Student: The target is an RNA-binding protein from a Planctomycetota bacterium: MAGSNEISRRDGLTLAQAVKAAGLAETGGQGKFIIREGQIRVNGVPETKPGAQLKVGDRIAMDGEPEWIVTE

The starting nanobody, numbered sequentially, is: QVQLQESGGGLVQAGGSLRLSCAASGSVSSDDIMGWYRQAPGKEREFVAAISGGGTPYYADSVKGRFTISRDNAKNTVYLQMNSLKPEDTAVYYCAVHELSENDEVYWGQGTQVTVSS

Tutor: All structures and binding changes here are computational predictions, with no measurement to confirm them.

Student: What does Y58N/L100M do to the nanobody?

Tutor: It is computed to be unfavorable. CDR2 trades an aromatic ring for a small amide, and CDR3 gains a flexible methionine. Neither design docks convincingly, so contacts cannot explain the drop. The starting sequence remains our template, the best design so far.

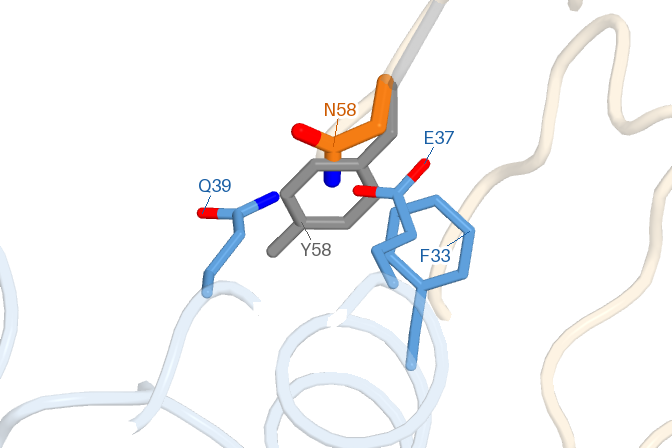
Y58N near target Phe33, Glu37 and Gln39, with the old binder overlaid on the new pose (old side chain gray, new orange, target blue). Here and below, any dashes link polar atoms that lie close in one sampled model; only those that persist from model to model count as bonds in the text.

Student: And Y58F/L100H?

Tutor: This pair is also computed to be unfavorable. Position 58 keeps its ring but loses the hydroxyl, while 100 becomes more polar. The placement remains uncertain.

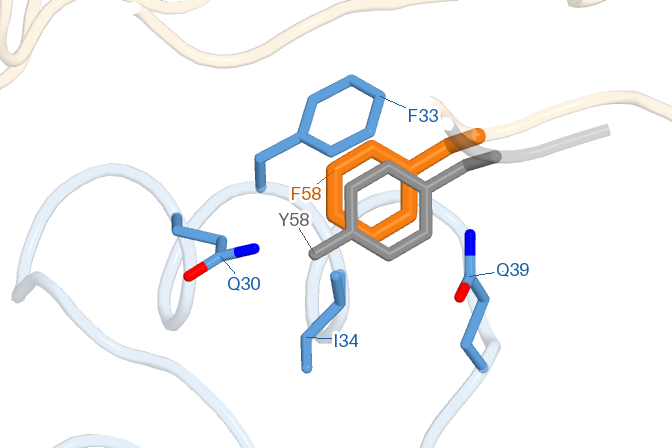
Y58F beside target Gln30, Phe33, Ile34 and Gln39.

Student: What about introducing charges with S52D/L100R?

Tutor: The change is computed to be unfavorable. An acid in CDR2 and a base in CDR3 yield no dependable pose, so I cannot assign either a partner.

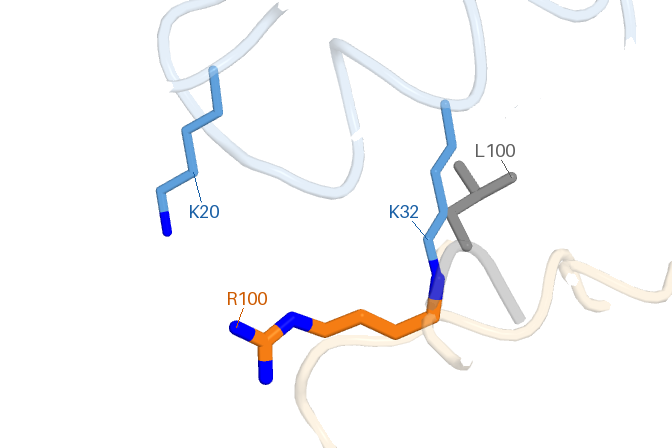
L100R near target Lys20 and Lys32, with the old binder overlaid on the new pose.

Student: How does I33F/L100A fare?

Tutor: Enlarging the CDR1 residue while trimming the CDR3 leucine is computed to be unfavorable. There are still no trustworthy contacts to interpret.

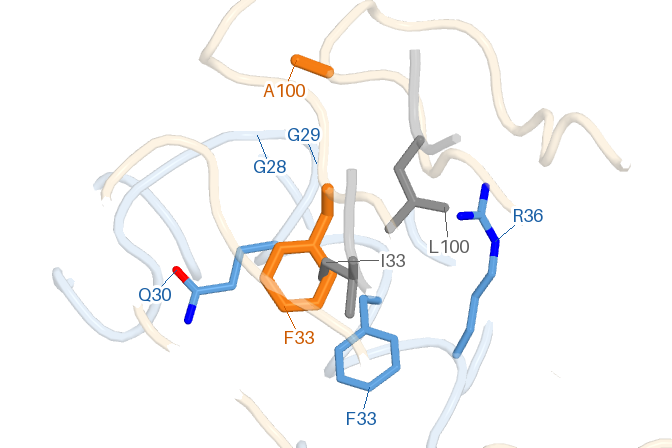
I33F/L100A near target Gly29, Gln30, Phe33 and Arg36.

Student: Suppose two earlier swaps are combined as Y58N/L100H?

Tutor: Together they are computed to be unfavorable, with the docking unresolved. Every variant so far removes Leu100, but always alongside another swap, so its role is unclear.

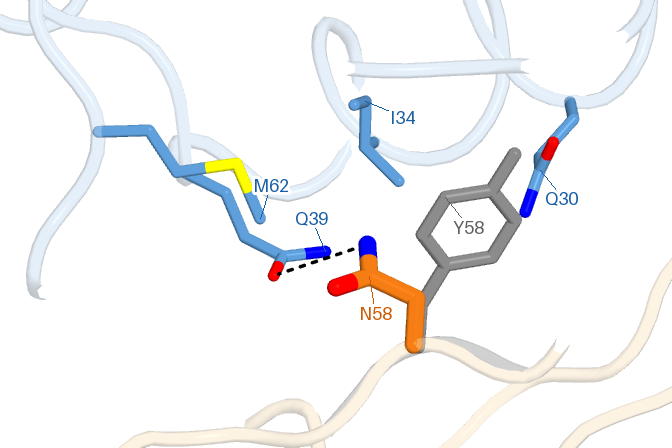
Y58N near target Gln30, Ile34 and Gln39, with the old binder overlaid on the new pose.

Student: What happens with Y58W/E102D?

Tutor: The effect is computed to be roughly neutral. A larger ring in CDR2 and a shorter acid in CDR3 leave the pose unsettled, and the template stays.

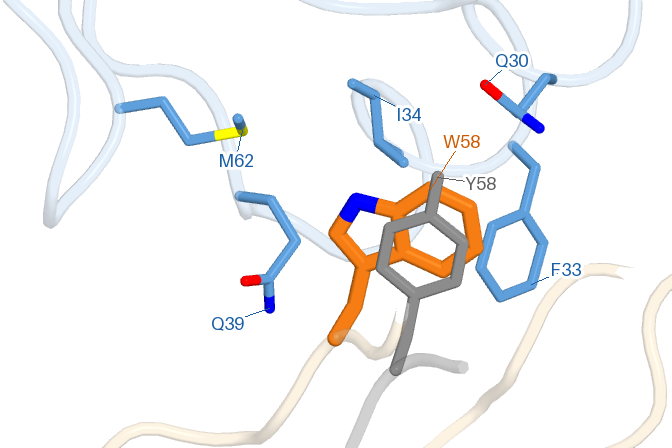
Y58W beside target Gln30, Phe33, Ile34 and Gln39.

Student: And G54S/Y58W?

Tutor: This variant is computed to be strongly favorable and becomes the template. A credible pose emerges, with binder Ser54 hydrogen-bonding to target Glu26, and Trp58 resting against target Gln30, Phe33, Ile34 and Gln39. The broad indole suits this partly hydrophobic patch, while serine offers a hydrogen-bonding hydroxyl that glycine lacks. Tryptophan brought no gain alongside E102D, so the two CDR2 swaps may cooperate, although G54S is untested alone.

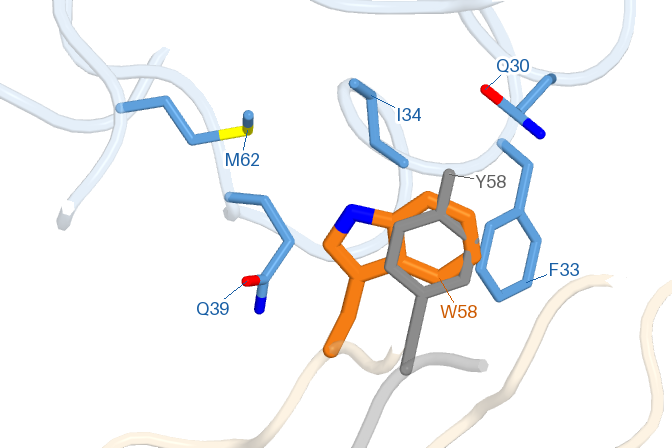
Y58W with target Gln30, Phe33, Ile34 and Gln39.

Student: From there, what does S54E/Y59R do?

Tutor: It is computed to be strongly unfavorable, and the pose becomes unreliable. In the template, Ser54 bonds to target Glu26, and the Tyr59 backbone bonds to target Gln39. Glutamate at 54 may repel Glu26, but the arginine could also contribute.

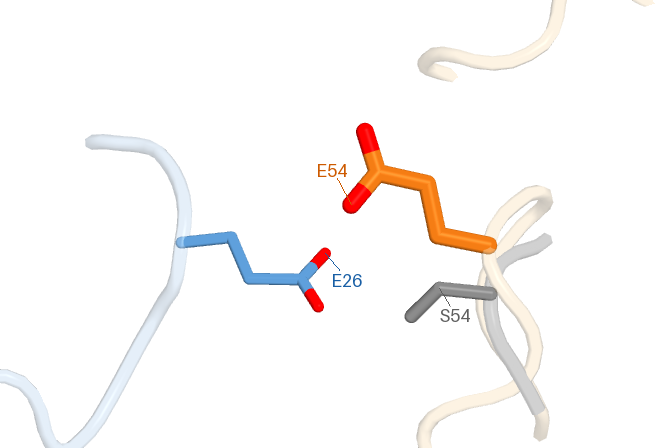
S54E near target Glu26.

Student: How about H98S/L100I in CDR3?

Tutor: These swaps are computed to be very unfavorable. The template's His98 lies against target Phe33 and its Leu100 against target Gly29, whereas the variant has no clear placement. Serine may be too short to reach the ring, and isoleucine's branch near the backbone may fit poorly.

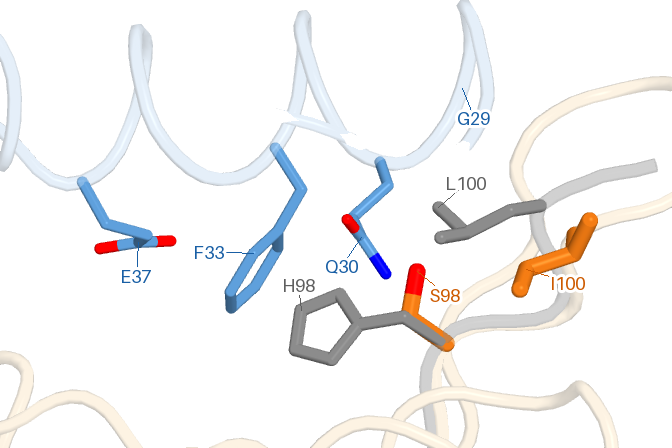
H98S/L100I overlaid on the earlier pose, near target Gly29, Gln30, Phe33 and Glu37.

Student: What comes of S52Y/W58Y?

Tutor: The result is computed to be highly unfavorable, with no reliable docking. Binder Ser52 only grazes target Gln30, and tyrosine could crowd that spot. Returning 58 to tyrosine also shrinks the ring covering the target's Phe33 and Ile34. Either could be responsible.

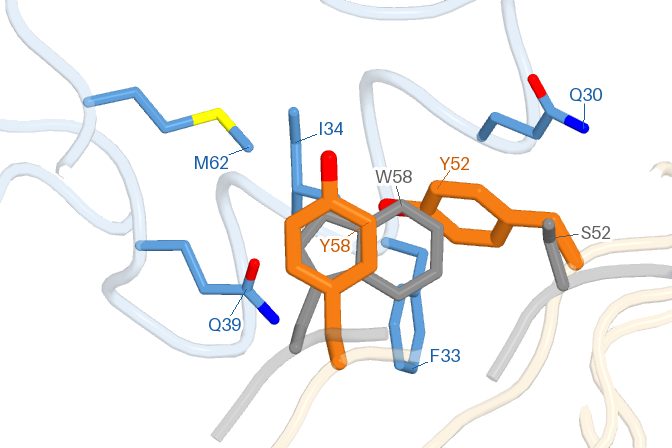
S52Y/W58Y near target Gln30, Phe33, Ile34 and Gln39.

Student: And H98N/D104S?

Tutor: That is computed to be strongly unfavorable. Asn98 still touches target Phe33, but Ser104 has no lasting partner, whereas Asp104 forms a salt bridge with target Arg36. Binder Trp58 also loses its contact with Phe33. The missing charge is a plausible cause, though replacing the histidine ring may matter too.

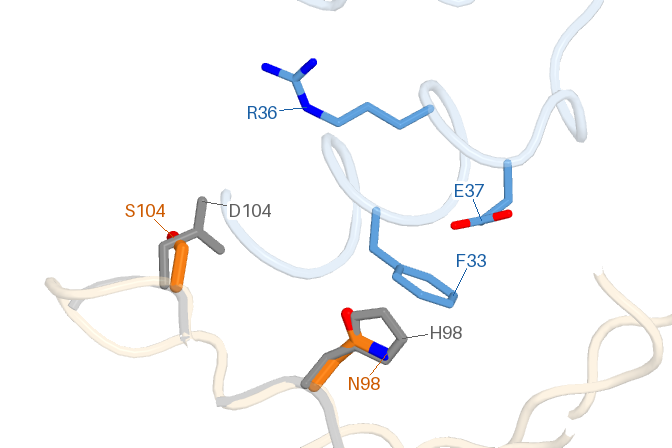
H98N/D104S with target Phe33, Arg36 and Glu37.

Student: What is the effect of Y59F/L100P?

Tutor: It is computed to be favorable, so both swaps enter the template. Phe59 keeps the hydrogen bond to target Gln39, which uses the binder's backbone and needs no hydroxyl. Pro100 sits against target Gly29, as leucine does. Proline might stiffen CDR3, but these unchanged contacts do not explain the gain.

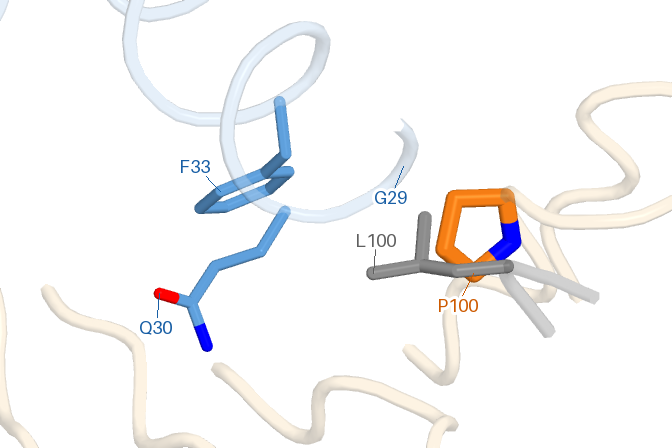
L100P beside target Gly29, Gln30 and Phe33.

Student: Then what about H98S/P100R?

Tutor: The pair is computed to be very unfavorable, and confidence in the pose is lost. It replaces the histidine against target Phe33 and puts a long, charged chain where proline meets target Gly29. Both variants containing Ser98 fare badly, which suggests that the ring helps, though neither isolates it.

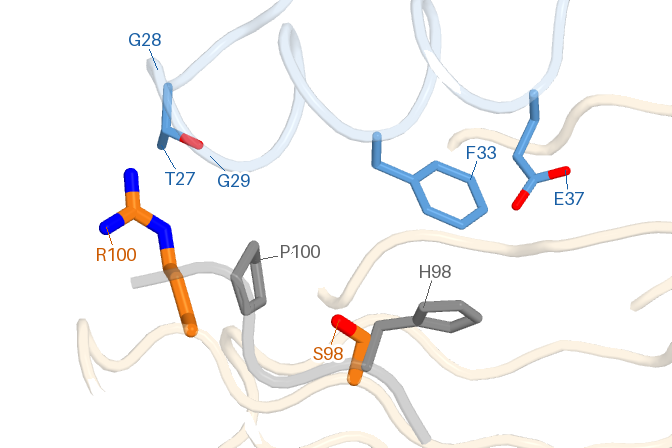
H98S/P100R overlaid on the earlier pose, near target Gly29, Phe33 and Glu37.

Student: How does S54L/T56H turn out?

Tutor: It is computed to be strongly unfavorable, leaving no credible pose. Leucine cannot reproduce Ser54's hydrogen bond to target Glu26, and histidine adds bulk where Thr56 just brushes the same acid. Like the glutamate variant, this fits a preference for a small hydrogen-bond donor at 54.

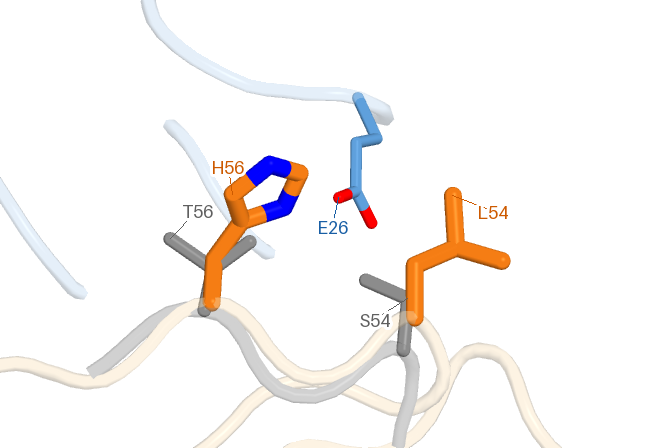
S54L/T56H near target Glu26.

Student: And T56W/F59H?

Tutor: This is computed to be highly unfavorable. Trp56 gains packing against target Leu24 and Glu26, but His59 only skims target Gln39, losing the backbone hydrogen bond. Either swap might shift CDR2, and the added contact evidently does not compensate.

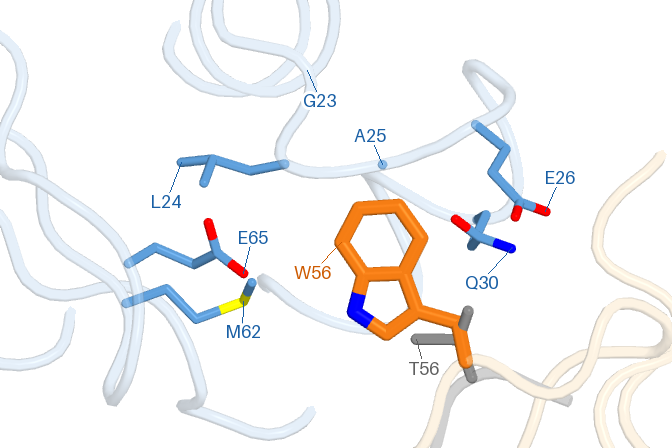
T56W among target Leu24, Glu26, Gln30 and Met62.

Student: What does W58D/P100Y give?

Tutor: The outcome is computed to be strongly unfavorable, and the docking becomes uncertain. A small charged aspartate probably cannot replace tryptophan over target Phe33 and Ile34. Tyrosine may also be too bulky where proline meets target Gly29.

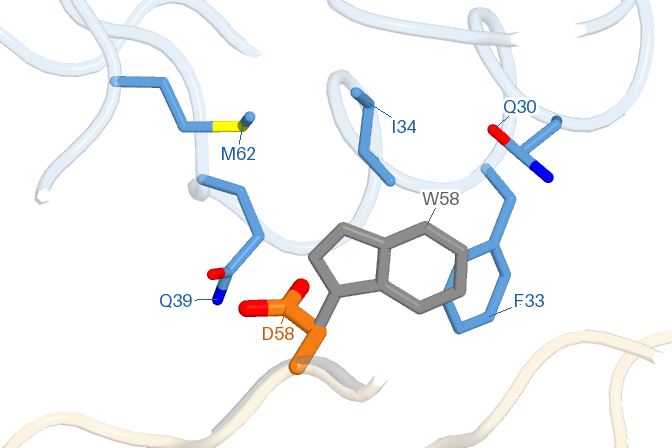
W58D overlaid on the earlier pose, near target Gln30, Phe33, Ile34 and Gln39.

Student: What about E99R/P100L?

Tutor: It is computed to be favorable and becomes the template. The restored Leu100 reaches target Gln30 as well as Gly29, extending proline's contact. Neither glutamate nor arginine at 99 has a steady target partner, so any benefit from reversing that charge would presumably be indirect. The two contributions cannot be separated.

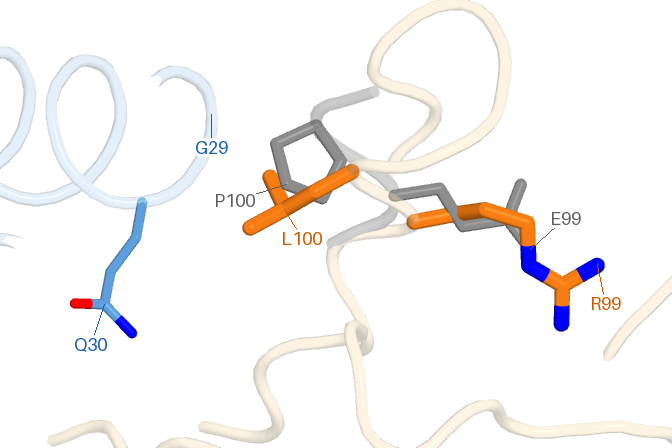
E99R/P100L with target Gly29 and Gln30.

Student: Which design comes out best overall?

Tutor: That last variant, carrying G54S/Y58W/Y59F/E99R relative to the start: QVQLQESGGGLVQAGGSLRLSCAASGSVSSDDIMGWYRQAPGKEREFVAAISGSGTPWFADSVKGRFTISRDNAKNTVYLQMNSLKPEDTAVYYCAVHRLSENDEVYWGQGTQVTVSS

Its predicted binding is far better than the starting design's, though the modelled interface is only moderately certain.

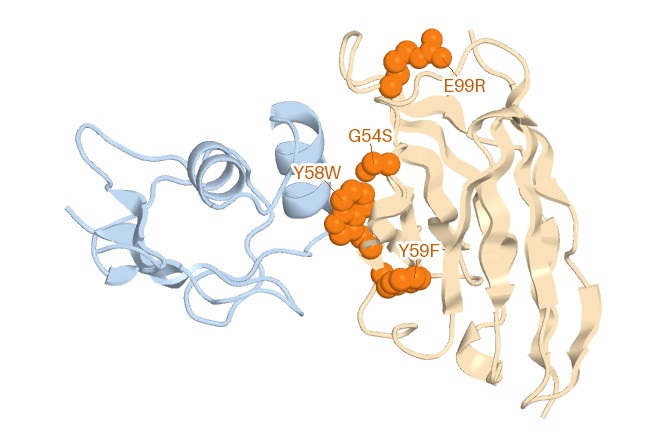
The final complex, with the target pale blue, the binder pale orange and side chains that differ from the start as orange spheres.

Student: So what does this target want from a binder?

Tutor: The predictions favor covering the target's helical face around Phe33. Binder Trp58 supplies a broad aromatic surface, while Ile33, Ala50 and His98 also pack against that phenylalanine. Leu100 covers target Gly29 and Gln30, and proline is tolerated in its place.

Around this core, they favor a small donor at binder position 54 for target Glu26, and phenylalanine or tyrosine at 59, with its backbone bonded to target Gln39. An acid at 104 pairs with target Lys32 in the final model and Arg36 in an earlier one.

The framework takes part too, although no swap tests it. Binder Tyr37 and Phe47 meet target Glu37, and Tyr37 hydrogen-bonds to it. Binder Lys64 pairs with target Asp63, while binder Asp61 pairs with target Arg41 despite lying near that same Asp63.

The predictions argue against shrinking 58 or 98, adding bulk at 52 or 56, putting an acid or leucine at 54, and removing the charge at 104. Each of these warnings comes from paired swaps, so the blame on any single residue is an inference.